The target was an FHA domain-containing protein from Bifidobacterium.

Target sequence: MDEMTFTVAGIPATKGSYRIVGGRKHGRLVADNERELPWRSAVANTIRRQWWQEHPNERLPRRKDACEIDAVWSLLRPRTIRRTHPAVKPDLDKLARALFDAVTDSGLIFDDGRIVHVTLTKTYCTSMREQGVRFTIHWLDDEPHRREEP

Starting minibinder sequence: MSKKELDERMAKAAEEAIKELREIKRLAEAIMDNTEDEDPETQMAFIVLQYADHAEFYAEAMKKLLSEQ

Folding the sequences together gives this model.
């Protein structure tokens, strides 16, 4: 198995960058670091659920092979915002940190040191249900064999 | 109570929790279907949906560990 793809629905969270906006004068803002842990768990549990569905009698592999991750986060675009790209919080690097921690927490890879390349994209979506992250992890062959080597 | 009887009762409790969590998810989805995506109520329902889904996973994992006899 060289590749797995996961889709995690939810509101991506990072330390201090997450808010819920109320529509009234008494609107409630929830901006705290506590939401990062539930989001991180959601990612890890999605990985575990998919693993067990596809490998019902196998523990998570804790792969030590080098791997690459391609990830796209989808953030809900407010209707009043016309910009194409989400040049706003949360920061892409902090989203990636939460993702890498979750992949390790899940037991899919041995640790973050296995990740040797990433492609990271932050984009808008227009539906609440589309919020989240879709990512692909691809394991590499660590043994480059030259055809001429005995 | 034997270990086997205890495991069976725990698995049954997990199954009942799964049923309740599925109802919670359905209600959260109904709220989302009847509100606008930018409304705070929709956002709260989406969060509830996520928590219920996570709890359902834990209950399914528990049932799997206990009930395959």
């Amino acid at each position: 198995m060289d590749e797995m793809t996961f889709t995690v629905a939810g509101i991506p969270a990072t330390k201090g960058s997450y808010r819920i906006v109320g529509g009234r004068k008494h609107g409630r803002l929830v901006a705290d670091n506590e939401r990062e842990l539930p989001w991180r768990s959601a990612v890890a549990n999605t990985i575990r659920r998919q693993w067990w569905q596809e490998h019902p009698n196998e523990r998570l592999p804790r792969r030590k092979d080098a791997c690459e991750i391609d990830a796209v986060w989808s953030l809900l675009r407010p209707r009043t915002i016309r910009r194409t790209h989400p040049a706003v919080k949360p920061d892409l690097d902090k989203l990636a940190r939460a993702l890498f921690d979750a992949v390790t927490d899940s037991g899919l890879i041995f640790d973050d040191g296995r990740i040797v390349h990433v492609t990271l994209t932050k984009t808008y979506c227009t539906s609440m249900r589309e919020q989240g992250v879709r990512f692909t992890i691809h394991w590499l062959d660590d043994e480059p064999h030259r055809r001429e080597e005995p | 109570m034997s270990k086997k009887e205890l495991d069976e009762r725990m698995a049954k409790a997990a199954e009942e929790a799964i049923k309740e969590l599925r109802e919670i998810k359905r209600l959260a989805e109904a709220i989302m279907d009847n509100t606008e995506d930018e409304d705070p109520e929709t956002q709260m329902a989406f969060i509830v949906l996520q928590y219920a889904d996570h709890a359902e996973f834990y209950a399914e994992a528990m049932k799997k560990l206990l009930s395959e006899q």

All structures and binding effects described here were computed, so none should be taken as an experimental result.

## Mutant 1: Thr42 to Gly

Thr42, in the binder's second helix, had no consistent contact with the target. Replacing it with Gly was predicted to be beneficial, and this mutant became the reference, the design on which further replacements were made and judged.

Gly42 only grazed target Met128, but its neighbors shifted. Binder Gln43 left Met128 and hydrogen-bonded to target Gln131, while binder Asp37 and Ile47 reached target Leu76 and Pro38, respectively. Removing a branched side chain may have let the helix settle differently, although some contacts farther along it were lost.

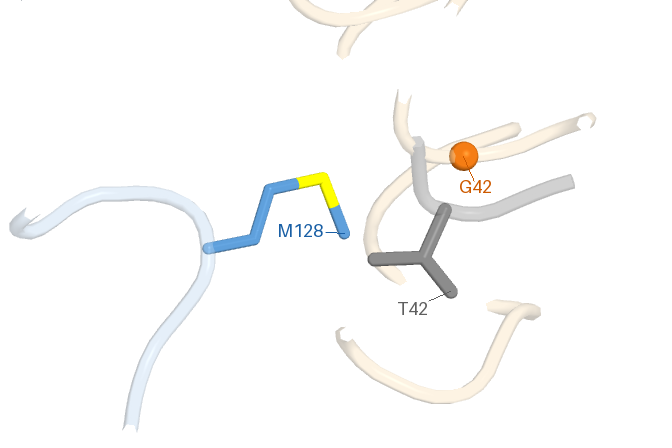
Thr42 to Gly beside target Met128, with the old side chain in gray, the new one in orange and the target in blue. These views use one predicted model apiece and draw its polar contacts as dashes; the text goes by what most predictions agree on, which may be fewer bonds.

## Mutant 2: Met32 to Tyr

Met32, in the binder's first helix, lay against target Met128 and Arg129. With Tyr in its place, predicted affinity fell sharply. The complex could not be modelled reliably, so the new contacts were unknown. A rigid ring may fit poorly where flexible Met could adapt to the surface.

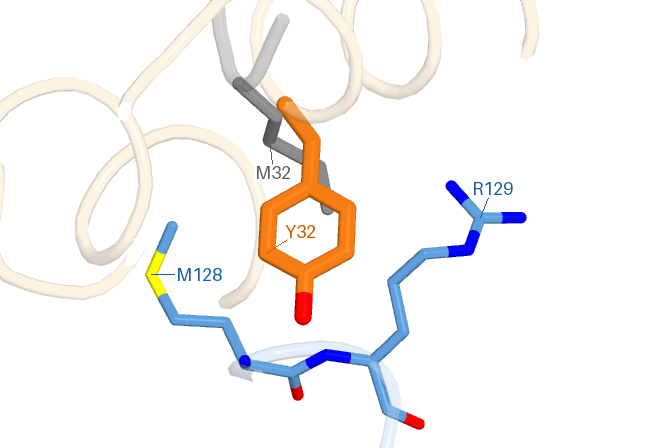
Met32 to Tyr, shown with target Met128 and Arg129.

## Mutant 3: Asp37 to Ile

Asp37, in the loop between the binder's helices, touched target Leu76, Ser127 and Met128 and hydrogen-bonded to the Met128 backbone. The Ile mutant was expected to be a weaker binder than the reference.

Ile37 rested against target Leu76, Arg79, Thr126 and Ser127, but a hydrocarbon side chain cannot form that hydrogen bond. The new packing apparently did not make up for it.

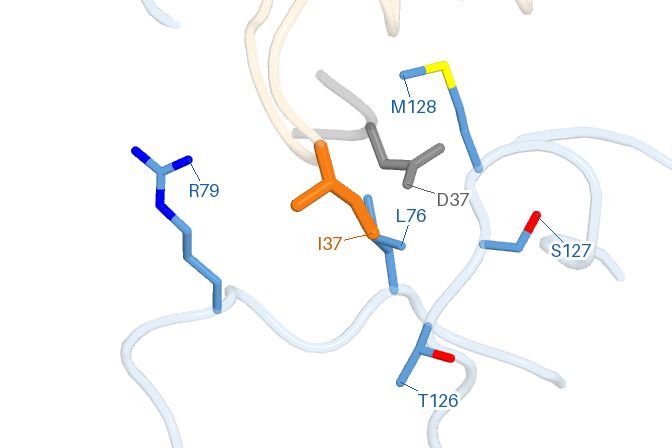
Asp37 to Ile among target Leu76, Arg79, Thr126, Ser127 and Met128.

## Mutant 4: Asp37 to Met

The same Asp37, with its bond to the backbone of target Met128, was next replaced with Met. Predicted binding was weaker.

Met37 touched target Leu76 and Thr126 without forming the bond, and binder Phe46 lost target Arg129. As with Ile37, binder Ile47 also came off target Pro38. That both a branched and a flexible hydrophobic residue fell short suggested that the polar contact mattered here.

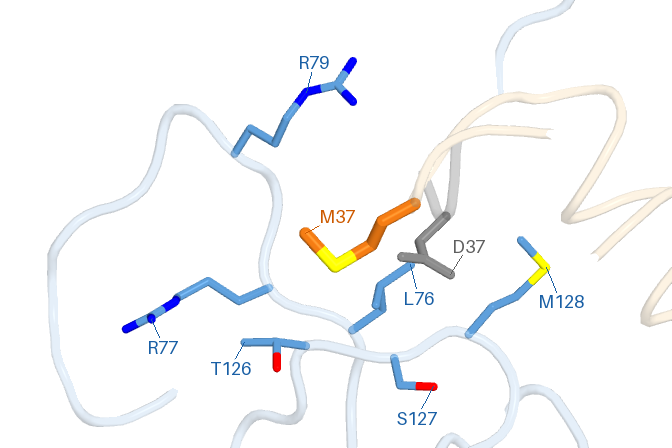
Asp37 to Met, with target Leu76, Arg77, Arg79 and Thr126 through Met128.

## Mutant 5: Glu38 to Asn and Phe46 to Met

This mutant put Asn at loop residue Glu38 and Met at Phe46 in the second helix. Glu38 had touched target Pro78 and Arg79 and hydrogen-bonded to the Arg79 backbone, while Phe46 had sat among target Ala9, Gly10, Ile11, Met128, Arg129 and Gln131. Together the replacements were expected to hurt.

No dependable binding geometry emerged. Losing such a well-surrounded ring was a plausible cause, but its effect could not be separated from that of shortening and neutralizing Glu38.

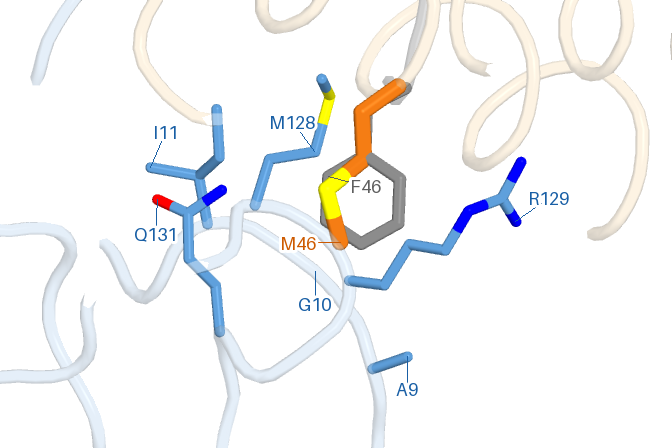
Phe46 to Met amid target Ala9, Gly10, Ile11, Met128, Arg129 and Gln131.

## Mutant 6: Phe57 to Val

Farther along the second helix, binder Phe57 leaned on target Arg49 and Trp52. Changing it to Val was predicted to be deleterious. Val57 kept Arg49 but lost Trp52, and binder Ile47 slipped off target Pro38. Val was probably too short to reach the tryptophan, and it is also a poorer helix former.

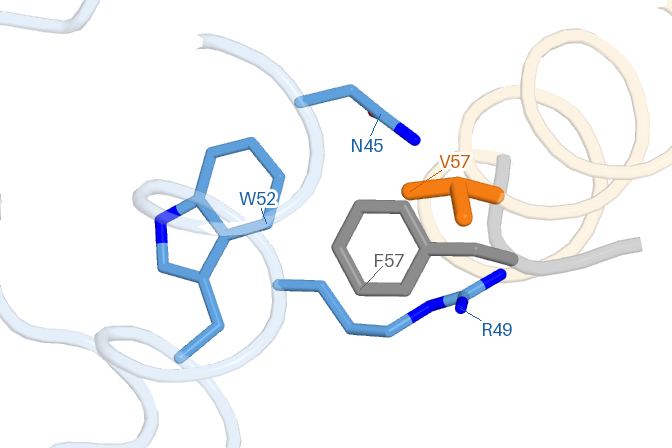
Phe57 to Val near target Asn45, Arg49 and Trp52.

## Mutant 7: Gln43 to Leu

Gln43, early in the binder's second helix, touched target Ile11 and hydrogen-bonded to Gln131. Its replacement with Leu was predicted to be neutral, and the reference stayed as it was.

Leu43 only brushed target Leu76, Met128 and Gln131. Binder Asp37 and Phe46 lost some packing, while binder Pro40, Met44 and Ile47 picked up target Gly27, Ile20 and Tyr18, respectively. These gains may have offset the losses, including the bond to Gln131.

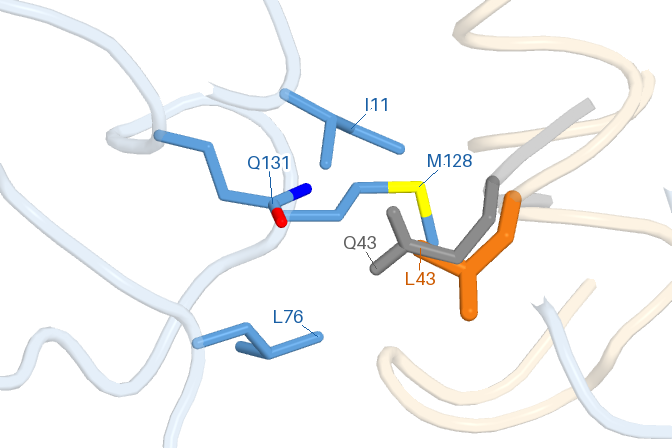
Gln43 to Leu, with target Ile11, Leu76, Met128 and Gln131.

## Mutant 8: Gln43 to Phe

Here Phe replaced the same Gln43 beside target Ile11 and Gln131. The mutant was expected to be a much weaker binder, and its placement on the target was uncertain. Since Leu had been tolerated, the bulk of the ring was a likelier cause than the missing hydrogen bond.

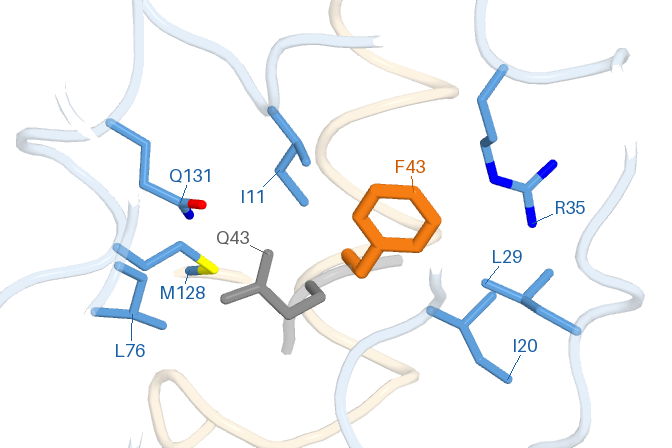
Gln43 to Phe, with target residues including Ile11, Ile20, Leu76, Met128 and Gln131.

## Mutant 9: Phe57 to Leu

Binder Phe57, the partner of target Arg49 and Trp52, was changed to Leu. Predicted affinity fell, and the model was too uncertain for contacts to be read. Taken with Val, this hinted that hydrophobicity alone was not enough, perhaps because a flat aromatic face suits arginine and tryptophan neighbors.

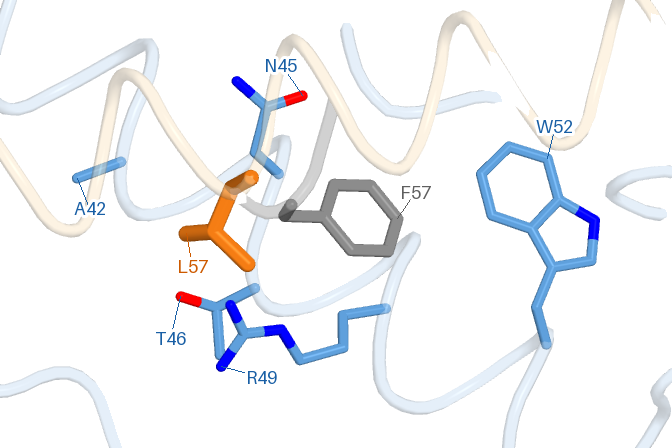
Phe57 to Leu alongside target Ala42, Asn45, Thr46, Arg49 and Trp52.

## Mutant 10: Gln50 to Val

Gln50, midway along the binder's second helix, lay over target Ala9 and Gly10. With Val there, predicted affinity rose sharply. This mutant, which also carried Gly42, became the reference.

Val50 contacted just Ala9, and binder Phe57 additionally reached target Gln53. A compact nonpolar group probably suited this patch better than a long amide that is costly to pull out of water, though the contacts alone did not explain the size of the gain.

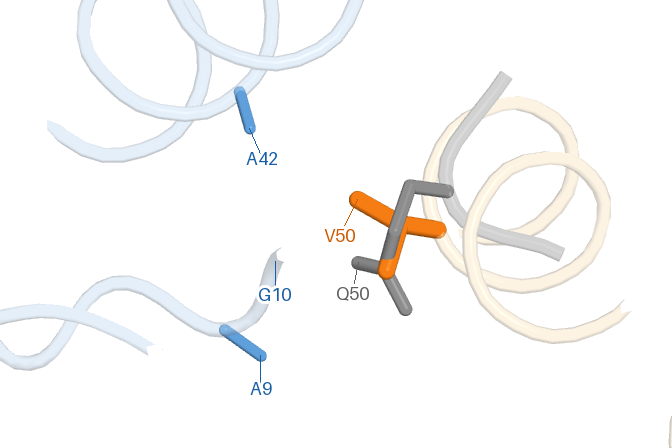
Gln50 to Val, shown with target Ala9, Gly10 and Ala42.

## Mutant 11: Glu36 to Asp

Glu36, in the binder's loop, formed a salt bridge with target Arg79. Shortening it to Asp left predicted binding about the same, and the replacement was not kept. Asp36 lost the bridge and only skimmed target Met128, suggesting that this charge pair contributed little, as is common for salt bridges exposed to water.

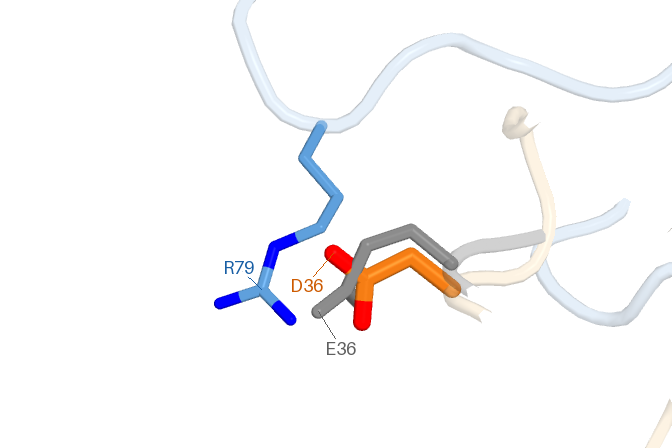
Glu36 to Asp near target Arg79.

## Mutant 12: Asp53 to Thr and Phe57 to Val

In the binder's second helix, Thr replaced Asp53, which had formed a salt bridge with target Arg49, and Val replaced Phe57, which had touched target Arg49, Trp52 and Gln53. The pair was predicted to be strongly deleterious.

Thr53 made no lasting contact, and Val57 retained only Arg49. Binder Val50 also lost target Ala9, and the loop loosened from target Arg79. Val57 alone had cost less on an earlier reference, so losing the salt bridge probably added to the damage, but Thr53 was never tried by itself.

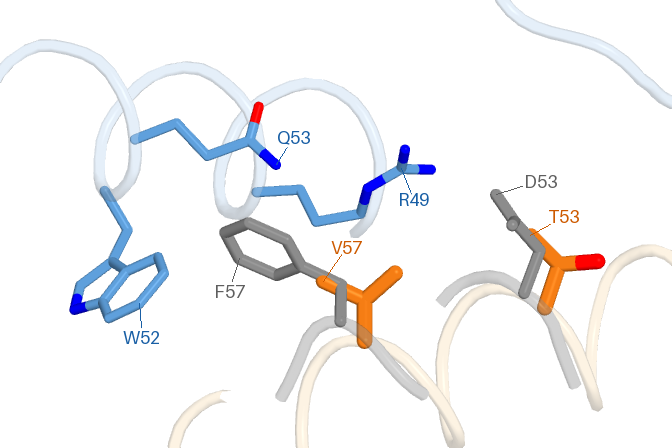
Asp53 to Thr and Phe57 to Val, with target Arg49, Trp52 and Gln53.

## Mutant 13: Tyr58 to Phe and Ala61 to Val

Late in the binder's second helix, Tyr58 touched and hydrogen-bonded to target Asn45, and Ala61 touched target Trp52. Replacing them with Phe and Val, respectively, was expected to help, and both were carried into the new reference.

Phe58 gave up the hydrogen bond but lay against target Asn45, Arg48 and Arg49, while Val61 stayed on Trp52. The ring may have fitted better along the arginine side chains, and Val may have covered more of the tryptophan. Neither replacement could be credited alone.

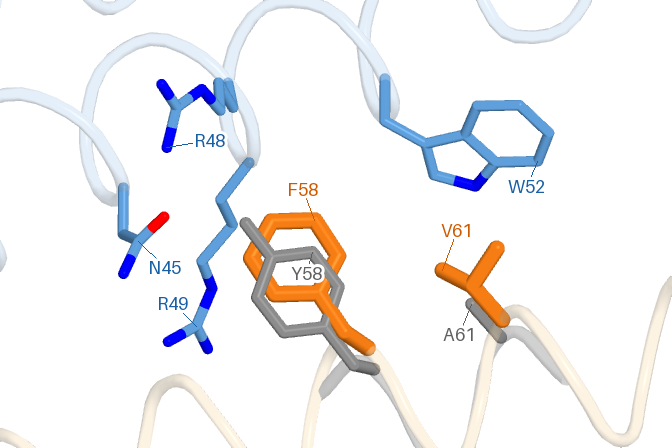
Tyr58 to Phe and Ala61 to Val beside target Asn45, Arg48, Arg49 and Trp52.

## Mutant 14: Thr35 to Ile and Glu41 to Asp

Binder loop residue Thr35, which grazed target Met128, became Ile, and Glu41, which had no regular partner from its place in the second helix, became Asp. Predicted affinity hardly moved, so the reference stood. Ile35 still only grazed Met128 and Asp41 remained unengaged, consistent with both positions being peripheral.

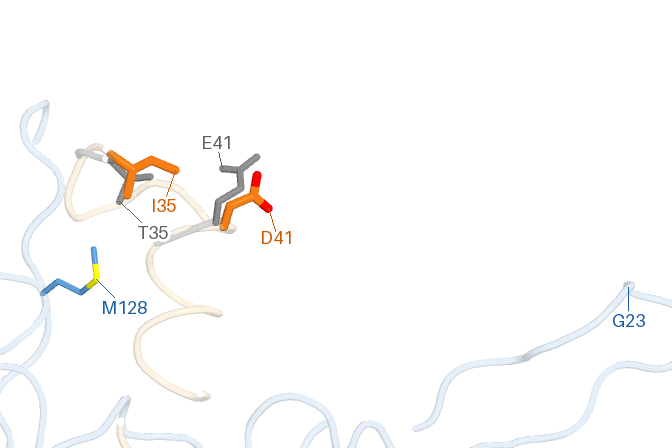
Thr35 to Ile and Glu41 to Asp, with target Gly23 and Met128.

## Mutant 15: Met32 to Tyr

Tyr was tried at binder position 32 on the updated reference, where Met still rested on target Met128 and Arg129. Predicted binding was again far weaker.

This time the contacts could be read. Tyr32 touched and hydrogen-bonded to Arg129 but lost Met128. Binder Asp37 also lost its bond to the Met128 backbone and its packing against target Leu76 and Ser127. The ring seemed to dislodge the neighboring loop, at a cost well beyond the value of its new hydrogen bond.

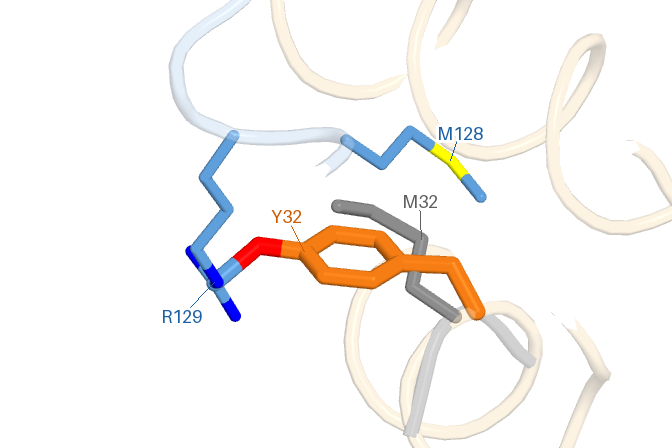
Met32 to Tyr next to target Met128 and Arg129.

## Mutant 16: Glu36 to His

In this reference, binder loop residue Glu36 made only glancing contact with target Arg79 and Met128. His at this position was predicted to be neutral and was not retained. It lay against Arg79 without evident benefit, again suggesting that the position did not need a negative charge.

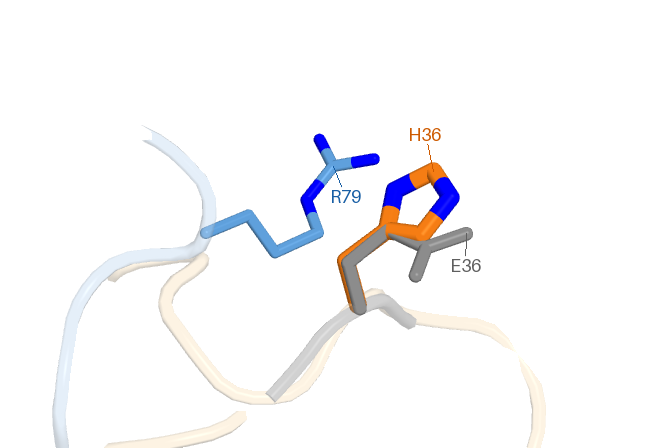
Glu36 to His beside target Arg79.

## Mutant 17: Thr35 to Tyr and Glu36 to Trp

Tyr and Trp replaced binder loop residues Thr35 and Glu36, which had lightly touched target Met128 and, in the case of Glu36, Arg79. The combination was expected to hurt.

Trp36 rested on Arg79, while Tyr35 found no stable partner. Hydrogen bonds disappeared from binder Asp37, Gln43 and His54 to the target's Met128 backbone, Gln131 and Thr46, respectively. The added bulk may have shifted the loop and the helix after it, though either ring could have been responsible.

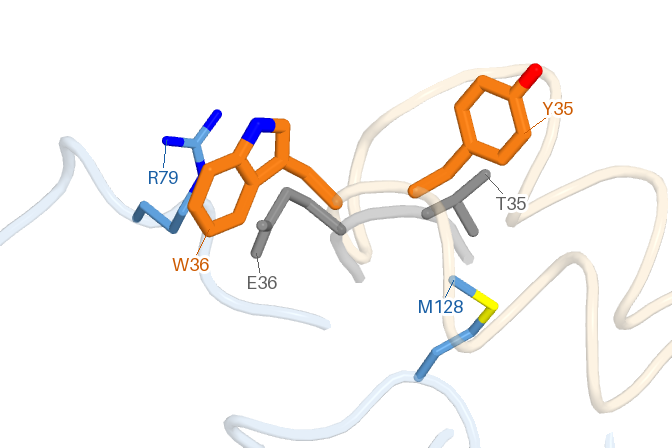
Thr35 to Tyr and Glu36 to Trp, with target Arg79 and Met128.

## The best design and what the predictions favor

Mutant 13 was the best overall, combining Thr42 to Gly, Gln50 to Val, Tyr58 to Phe and Ala61 to Val. It was expected to be a much stronger binder than the starting design, and its interface was modelled with confidence.

Final sequence: MSKKELDERMAKAAEEAIKELREIKRLAEAIMDNTEDEDPEGQMAFIVLVYADHAEFFAEVMKKLLSEQ

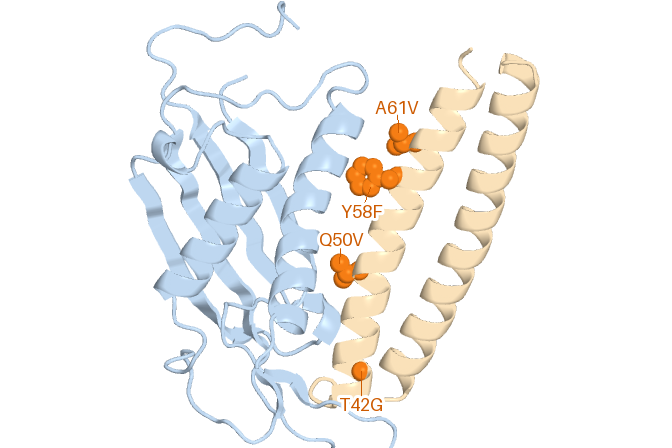
The whole final complex, with the target in pale blue, the binder in pale orange and side chains that differ from the start as orange spheres.

Around target Met128 and Arg129, the predictions favor a binder with flexible Met at position 32 and Asp at 37 to hydrogen-bond to the target backbone. Binder Phe46 spanned this patch and target residues 9 to 11, and appears worth keeping, although it was only replaced as part of a pair. Gly is preferred over Thr at binder position 42, and compact, nonpolar Val at 50, facing target Ala9, gave the largest predicted gain.

Along the target helix bearing Arg49 and Trp52, the predictions favor an aromatic ring at binder position 57, Phe58 together with Val61, and probably Asp53 for its salt bridge.

They argue against Tyr at binder position 32, Phe at 43, hydrophobic replacements at 37 and smaller aliphatic residues at 57. Binder positions 35, 36 and 41 tolerated moderate changes, but large rings at both 35 and 36 are best avoided.